The target is a dinitrogenase iron-molybdenum cofactor biosynthesis domain-containing protein from unclassified Candidatus Aminicenantes, possibly a single domain of it. The site is mostly loops, including the stretches Tyr18 to Ser23, Val46 to Pro54, Gly69 to Gly72 and His118 to Arg122, together with a helix carrying Leu73, Arg74, Ala75 and Arg78.

Target sequence: MRICFPTETAEGLRATLYGHFGSAPFFTLADTDTDLVEVRDNRGRVHAHGACHPVGALDGLGVQAVVCGGMGLRALERLEEAGIEVYRSAATTVEEALREIQDKKAERLTAEGACAQHKACR

Starting binder, a helical miniprotein of 65 residues: SLLRAFYREYRPYADAGEEALEYVIDYLIYQLYRNGEHRMARRFNRILDRRGGRAAFDALRYLAQ

This is the structural model for those sequences.
């Protein structure tokens, strides 16, 4: 499974997770089937287009899942509509968050669950 | 305040397109709810729904003064 982590740096598995998915300076991509790790620089996209179009930020990357600390309901809805799974993690680094997912300890975040949790449904 | 801190972080995006601003405000709404600011979160949610991302970001800028 090809998983995207918003990160503060390009350090790969050791990179610190960034709080906001779409405005992250980097995306760190981990493939759990091949163990390959890639880093994409998002800083040019953020400055040229502003913050984070959630689906557009992942165009051409083949991402099946996103891991973040929290996400707005609209961004979550867009990712869910595109068939991209979203997981919540409070981990500090990519390798910690990845371990949580592989151990099945990460919370799957859905638009329905987010609405109930925040009472922010339209 | 939360609005001032958020605005300081995201003010570089003031010239972003409508859709990008929509998702910046979407994240603000999430943070407002997370911090118990439910009335303010609903206010931004309504502005975003009725007027869009530019209007909501302008409201953030005004209220963060």
């Amino acid at each position: 499974m090809r998983i995207c982590f918003p990160t503060e740096t390009a350090e790969g598995l050791r990179a610190t997770l960034y709080g906001h998915f779409g405005s992250a300076p980097f995306f760190t991509l981990a493939d759990t089937d091949t163990d390959l790790v890639e880093v994409r620089d998002n800083r040019g996209r953020v400055h040229a287009h502003g913050a984070c179009h959630p689906v557009g930020a992942l165009d051409g990357l083949g991402v099946q899942a996103v891991v973040c600390g929290g996400m707005g309901l609209r961004a979550l809805e867009r990712l869910e509509e595109a068939g991209i799974e979203v997981y919540r993690s409070a981990a500090t680094t990519v390798e910690e968050a990845l371990r949580e997912i592989q151990d099945k300890k990460a919370e799957r975040l859905t638009a329905e669950g987010a609405c109930a949790q925040h009472k922010a449904c339209r | 305040s939360l609005l001032r801190a958020f605005y300081r972080e995201y003010r570089p995006y003031a010239d972003a397109g409508e859709e990008a601003l929509e998702y910046v405000i979407d994240y603000l709404i999430y943070q407002l709810y997370r911090n118990g600011e439910h009335r303010m979160a609903r206010r931004f949610n309504r502005i975003l729904d009725r007027r869009g991302g530019r209007a909501a970001f302008d409201a953030l800028r005004y209220l963060a003064q």

All structures and all verdicts on binding come from computation, not measurement. Substitutions are always in the binder, and each mutant is compared with its parent, the best design up to that point.

What does Tyr30Leu + Asn45Ser + Asp49Tyr do to the starting binder? The mutant underperforms badly in silico. In the parent, Tyr30 lies against target Gly70 and Met71, while Asn45 hydrogen-bonds to target Arg74 and Asp49 forms a salt bridge with it. The mutant cannot be placed reliably on the target. Losing a ring and disturbing two arginine partners could each contribute.

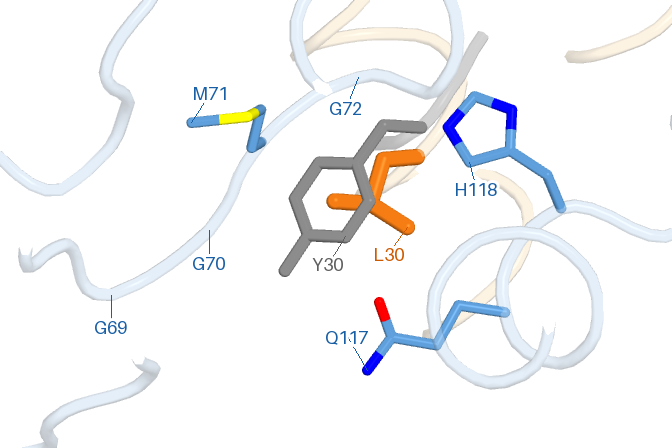
Tyr30Leu near target Gly70 and Met71, with the old side chain in gray, the new one in orange and target residues in blue. In every panel, a dashed line is a polar contact in that particular model; the text follows the consensus of the predictions, so the two can differ.

How does Ile29Leu + Tyr33Arg fare? It is a poorer predicted binder. Either side chain at binder position 29 only grazes target Arg74. Tyr33 rests on target His118 and Ala120, whereas Arg33 meets Cys115 and Cys121. A ring may suit this loop better than a flexible cation, though the two substitutions are not separated.

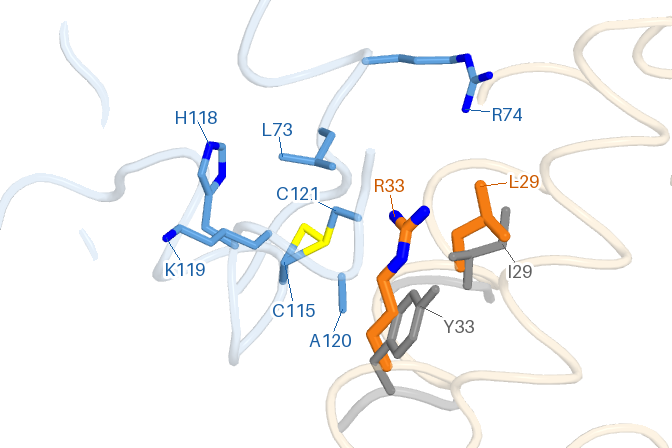
Tyr33Arg and Ile29Leu with target Arg74, Cys115, His118, Ala120 and Cys121.

What follows from Glu19Asp + Glu22Val + Asp26Glu? The modelled interaction gets much weaker, and no dependable pose emerges. The parent's Glu19 hydrogen-bonds to target His53, and Glu22 just reaches Arg74. Asp26 forms a salt bridge with target Arg74 and hydrogen-bonds to the backbone of Leu73, Arg74 and Ala75. A short carboxylate is well suited to capping the start of a helix, so glutamate may be too long despite having the same charge.

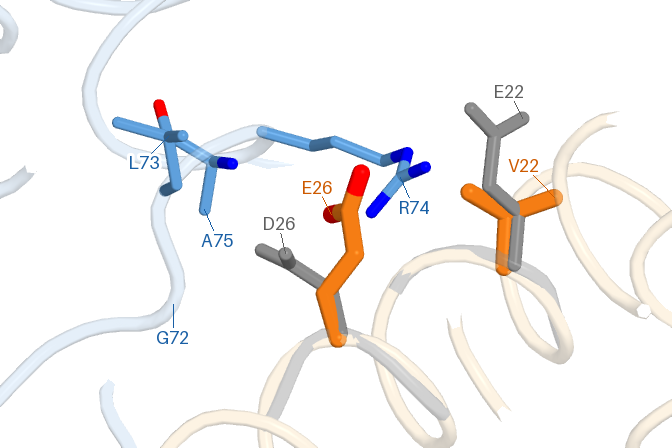
Asp26Glu and Glu22Val, laid onto the parent's pose, beside target Gly72, Leu73, Arg74 and Ala75.

What is the effect of Tyr27Arg + Tyr30Leu? The pair is predicted to be strongly deleterious. The parent's Tyr27 hydrogen-bonds to the backbone of target Gly19 and leans on His20, while Tyr30 covers Gly70 and Met71. Without these rings the binder's position is uncertain. Glycine leaves the backbone exposed, a surface that flat aromatics probably cover better than these replacements.

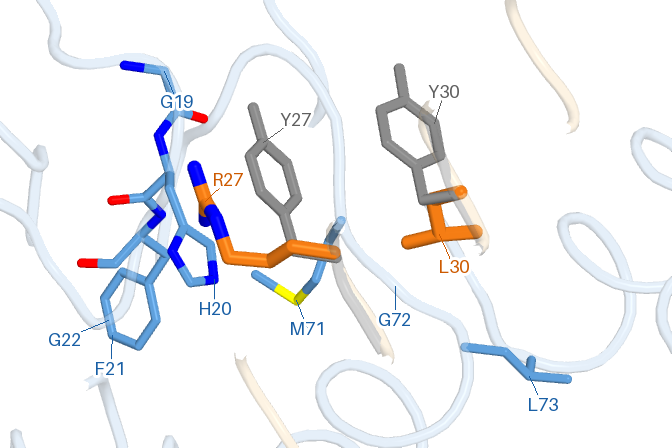
Tyr27Arg and Tyr30Leu, placed in the parent's pose, near target Gly19, His20, Met71 and Gly72.

How does Tyr10Leu + Tyr27Thr + Asn45Tyr compare with the parent? It is a far poorer predicted binder, with no trustworthy pose. Leucine cannot reproduce Tyr10's hydrogen bonds to target His20 and Ser23, threonine probably falls short of target Gly19, and a bulky ring replaces the amide that bonded to target Arg74. Any of these could be responsible.

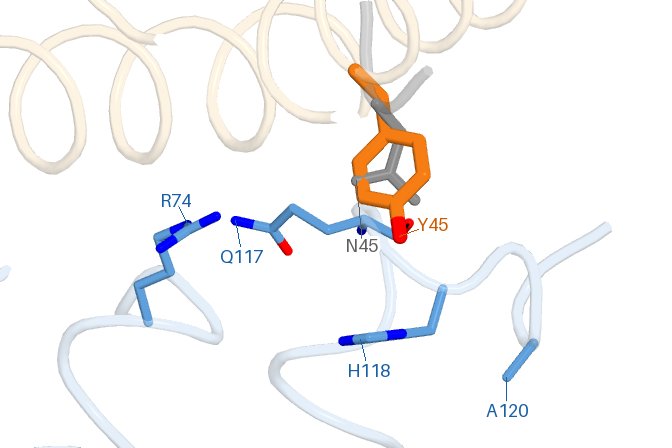
Asn45Tyr with target Arg74, Gln117, His118 and Ala120.

And Tyr10Leu + Tyr27Ala + Asp49Asn? This mutant falls far short in silico, and its placement is unresolved. It removes both tyrosines that meet the target loop around His20. Asparagine keeps roughly the shape of Asp49 but lacks the charge needed for the salt bridge to target Arg74.

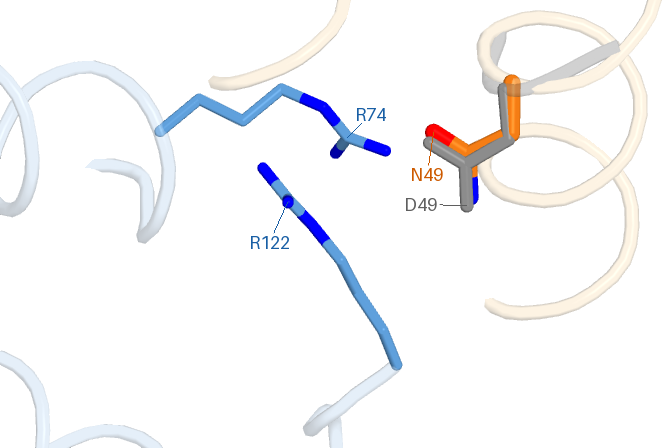
Asp49Asn, overlaid on the parent's pose, with target Arg74 and Arg122.

What happens with Leu21Ala + Arg34Gln? The modelled interaction gets stronger, and this mutant becomes the parent. Neither position contacts the target consistently, before or after. Elsewhere, binder Tyr10 gains packing against target His20, and binder Tyr13 against target Ser23. The effect seems indirect, perhaps a small shift in how the helices sit or less positive charge facing a basic site.

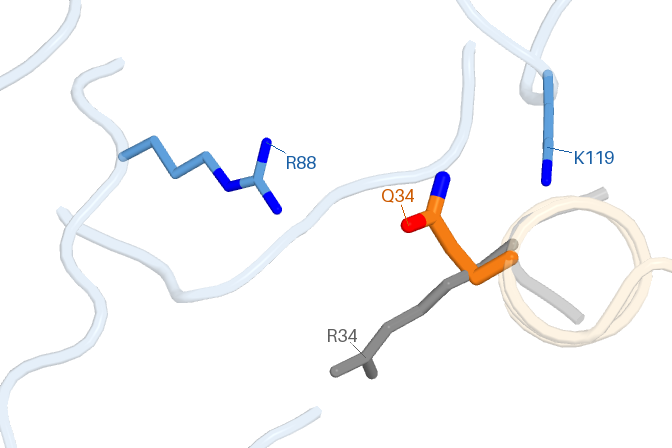
Arg34Gln with target Arg88 and Lys119.

How does the new parent respond to Ala16Ser + Tyr23His? The predicted effect is severely deleterious, leaving no reliable pose. The parent's Ala16 makes a backbone hydrogen bond to target His49. Tyr23 packs among target Cys52, His53, Pro54, Arg74, Ala75 and Arg78, and hydrogen-bonds to Arg78. A smaller, more polar histidine probably fills this space poorly, though the serine may share the blame.

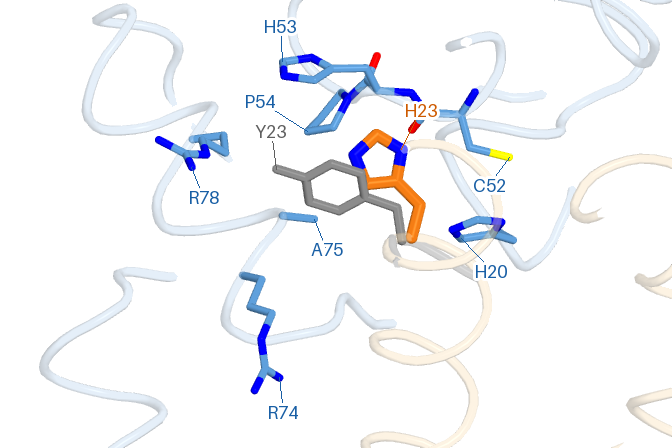
Tyr23His, set in the parent's pose, among target Cys52, His53, Pro54, Arg74, Ala75 and Arg78.

What comes of Tyr10Lys + Asn35Arg? The mutant underperforms its parent in silico. Lys10 trades the ring's packing on target His20 for hydrogen bonds to His20 and Ser23. Binder position 35 stays off the interface, and binder Glu22 gains packing on target Arg74. These contacts do not readily explain the decline.

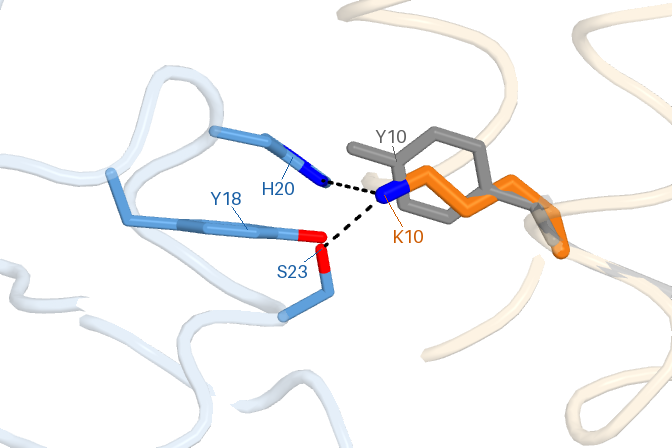
Tyr10Lys beside target Tyr18, His20 and Ser23.

Where does Ile29Val + Tyr30Phe + Ala59Leu leave the design? It is a better predicted binder and takes over as the parent. Phe30 keeps the ring on target Gly70 and Met71, suggesting that the hydroxyl is dispensable here. Val29 brushes target Cys121 in place of Arg74, and position 59 has no lasting target contact. Binder Ala20 gains packing on target Ala51, while binder Tyr23 loses its hydrogen bond to target Arg78. No single substitution can be credited.

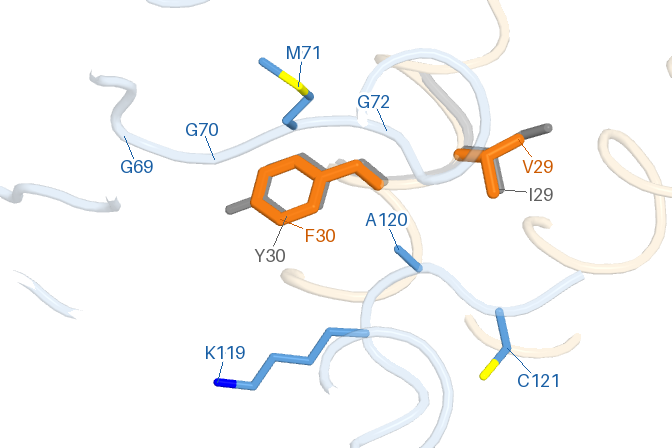
Tyr30Phe and Ile29Val with target Gly70, Met71 and Cys121.

What does Pro12Phe + Phe30Tyr + Asn45Gln bring? The modelled interaction weakens. Position 12 stays clear of the target, and Tyr30 adds a hydrogen bond to the backbone of target Gly69. However, Asn45 had bonded to target Arg74 and the Cys121 backbone and packed on Arg122, and Gln45 maintains none of this. Binder Asp26 also loses its salt bridge to target Arg74, while binder Glu22 gains one. The longer amide may be unsettling this polar network.

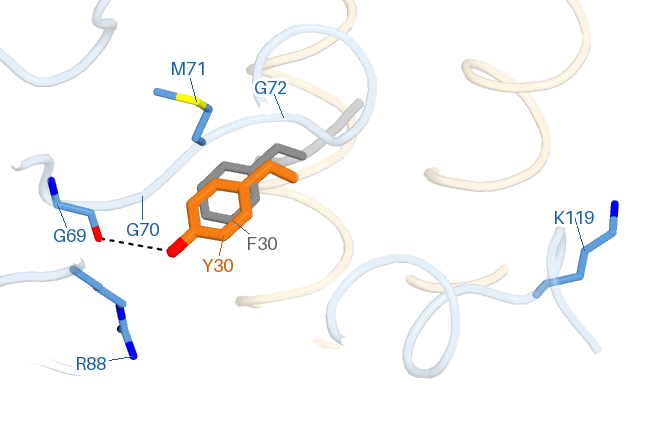
Phe30Tyr near target Gly69, Gly70 and Met71.

How does Pro12Ile + Tyr23Thr + Asp49Tyr perform? It underperforms by a wide margin in silico and has no credible pose. Pro12 had no steady contact to lose. The likelier causes are the loss of Tyr23's ring from between target Pro54 and Arg74, and of Asp49's salt bridge to that same arginine.

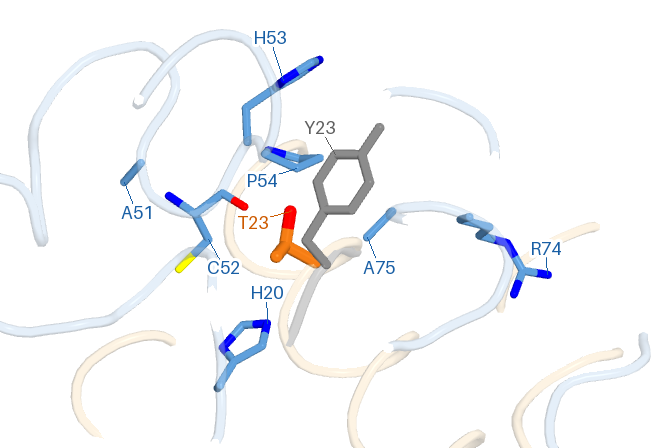
Tyr23Thr, superposed on the parent's pose, with target Cys52, His53, Pro54 and Arg74.

What about Ala21Leu + Tyr23Phe + Phe30Tyr? Together they are predicted to be deleterious. Phe23 keeps the packing partners of Tyr23 but loses a backbone hydrogen bond to target His20. Tyr30 still covers target Gly70 and Met71, and Leu21 remains off the interface. Binder Tyr10 gains hydrogen bonds to target His20 and Ser23, as does binder Glu19 to target His53, so the contacts give no clear cause. The pose survives, unlike with His23 or Thr23, which suggests that a six-membered ring matters at position 23.

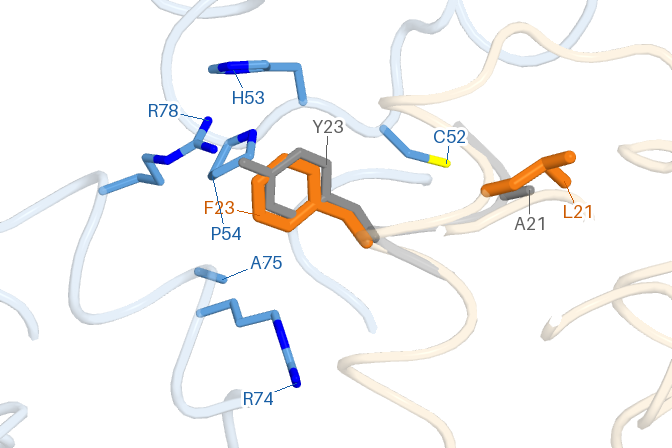
Tyr23Phe and Ala21Leu with target His53, Pro54, Arg74 and Arg78.

What is the result of Phe30Tyr + Asn35Arg? Predicted binding is poorer than the parent's. Both rings at position 30 lie on target Gly70 and Met71, and Arg35 finds no steady partner. Binder Glu9 and Tyr23 gain hydrogen bonds to target Tyr18 and Arg78 respectively, while binder Glu19 loses its packing on target His53. Why the balance is unfavorable is unclear.

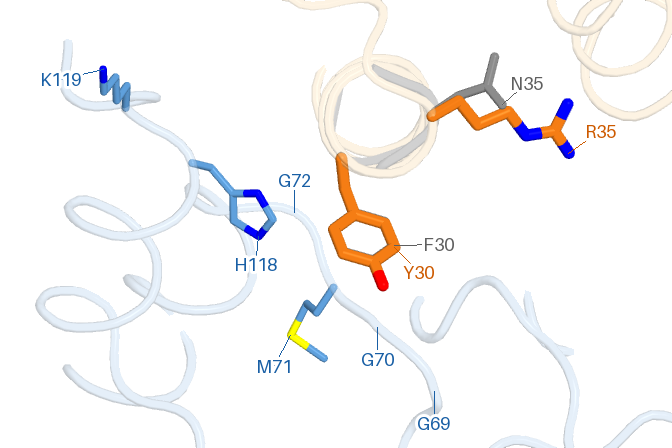
Phe30Tyr and Asn35Arg with target Gly70, Met71, His118 and Lys119.

What happens with Tyr10Lys + Phe30Tyr + Asn35Arg? This mutant outperforms the parent in silico and replaces it. Lys10 hydrogen-bonds to target Tyr18 and Ser23, where Tyr10 had packed on His20. Tyr30 keeps its packing, bonds to the backbone of target Gly69 and extends to Lys119 and Ala120. Arg35 still has no stable partner. Binder Glu9 gains a bond to target Tyr18 and Glu22 packs on target Arg74, while binder Tyr33 leaves target His118.

Only Lys10 distinguishes this mutant from the previous one, so it helps in this background. Yet the earlier Tyr10Lys + Asn35Arg mutant underperformed, and it differs from this one only at positions 29 and 59. The value of a substitution appears to depend on the surrounding sequence.

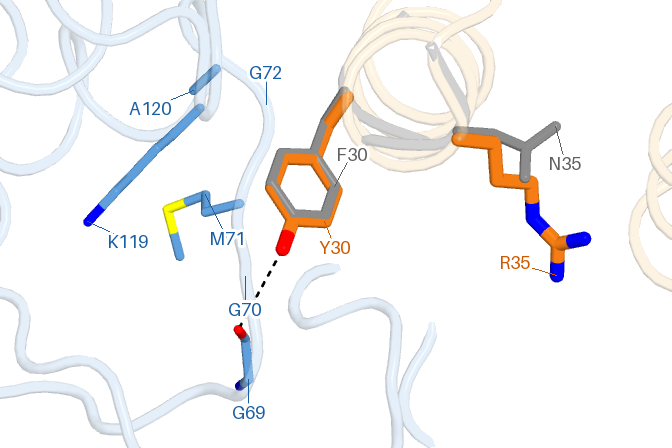
Phe30Tyr and Asn35Arg near target Gly69, Gly70, Met71, Lys119 and Ala120.

How does Glu9Leu + Tyr13Gln + Asp49Asn affect this parent? The modelled interaction becomes far weaker, with no settled pose. Leucine cannot make Glu9's hydrogen bond to target Tyr18, and glutamine lacks the ring that Tyr13 laid across target Ser23, Val46 and Cys52. Asn49 gives up the charge that paired with both target Arg74 and Arg122.

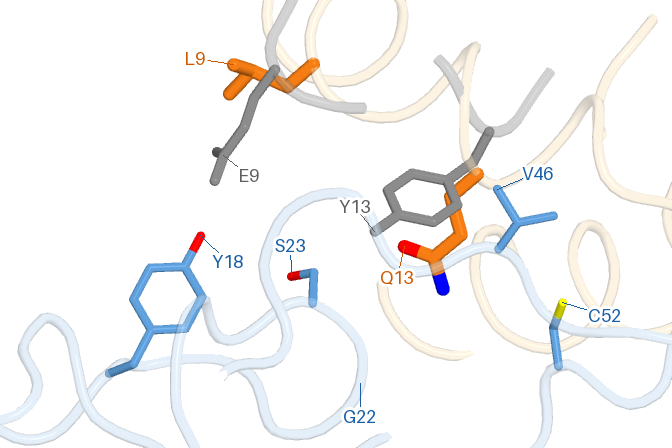
Tyr13Gln and Glu9Leu with target Tyr18, Ser23, Val46 and Cys52.

What does Asp15Arg + Glu19Leu + Glu22Gln do? It yields a much poorer predicted binder. Leu19 packs on target His53 as Glu19 did, but Arg15 loses a faint contact with target His47, and Gln22 no longer rests on target Arg74. Binder Tyr30 also parts from target Lys119 and Ala120, and Asn45 from target Arg122. Removing three acids and adding an arginine plausibly worsens the charge match with this basic site.

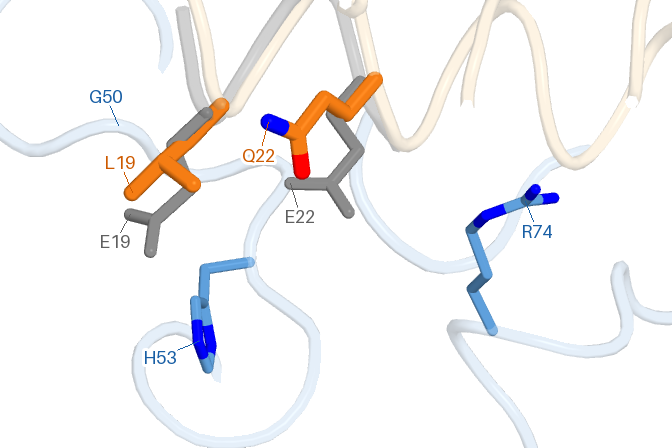
Glu19Leu and Glu22Gln with target Gly50, His53 and Arg74.

How does Tyr27Gly + Asn45Tyr turn out? It is predicted to be highly deleterious, and the pose is undetermined. Glycine removes the side chain that engaged target Gly19 and His20, and may destabilize the binder's helix. Tyrosine is probably too large for Asn45's place among target Arg74, Cys121 and Arg122.

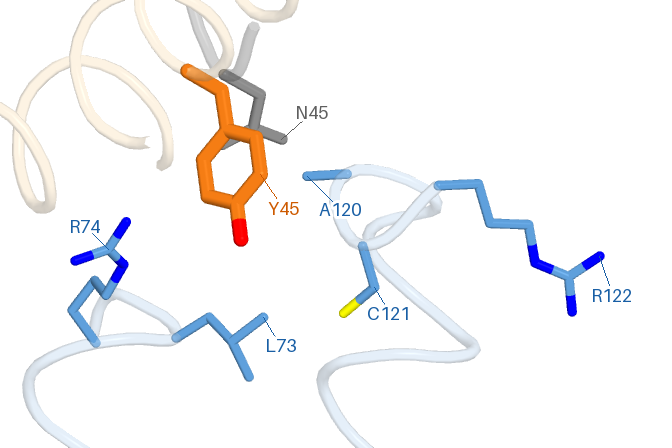
Asn45Tyr beside target Arg74, Cys121 and Arg122.

What follows from Asp15Thr + Tyr30Gln + Leu48Ile? The mutant underperforms sharply in silico and cannot be positioned with confidence. The parent's Asp15 only skims target His47, Leu48 packs on target Arg74, and Tyr30 spans target Gly70, Met71, Lys119 and Ala120. As in the Leu30 mutants, the missing ring is a likely cause, though it is never tested alone.

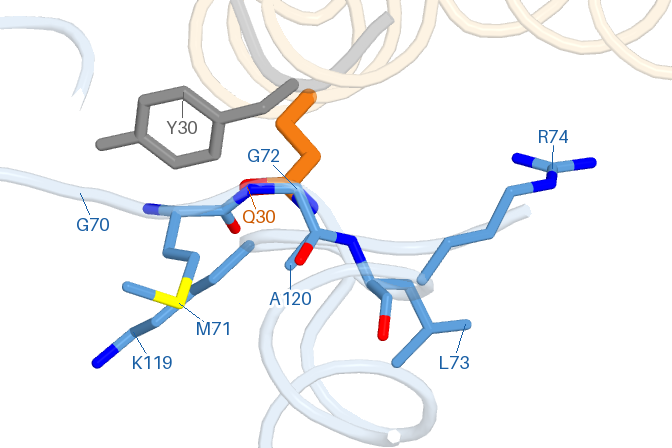
Tyr30Gln, laid onto the parent's pose, with target Gly70, Met71, Lys119 and Ala120.

The best design overall is the Tyr10Lys + Phe30Tyr + Asn35Arg mutant, a far better predicted binder than the start, with a confidently modelled interface. Relative to the start it carries Tyr10Lys + Leu21Ala + Ile29Val + Arg34Gln + Asn35Arg + Ala59Leu, position 30 having returned to tyrosine.

Final binder: SLLRAFYREKRPYADAGEEAAEYVIDYLVYQLYQRGEHRMARRFNRILDRRGGRAAFDLLRYLAQ

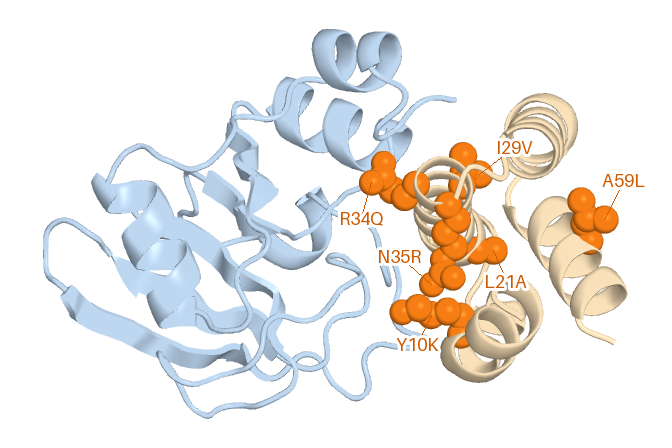
The whole final complex, with the target in pale blue, the binder in pale orange and side chains that differ from the start as orange spheres.

What, then, does this target want from a binder? The predictions favor aromatic rings along the binder's second helix: Tyr23 between target Pro54 and Arg74, Tyr27 against target Gly19 and His20, tyrosine or phenylalanine at 30 over target Gly70 and Met71, and Tyr33 on the loop around target Cys121. They also favor short polar partners for target Arg74, namely Asp26, which also caps the target helix, and Asn45 and Asp49, which reach Arg122 too. Binder Leu48 and Glu22 pack against Arg74, and Glu19 against target His53. On the first helix, they favor Glu9 for target Tyr18, the Tyr13 ring for target Val46 and Cys52, and a hydrogen-bonding side chain at 10, with lysine preferred only in some backgrounds.

The predictions argue against replacing the rings at 23, 27 and 30 with smaller or nonaromatic residues, lengthening Asp26 or Asn45, and stripping acids from the binding face. Because every mutant combines substitutions, these preferences are inferred from patterns. The modelled gains come with the central contacts largely preserved, and most of the retained substitutions lie at the edge of the interface or outside it.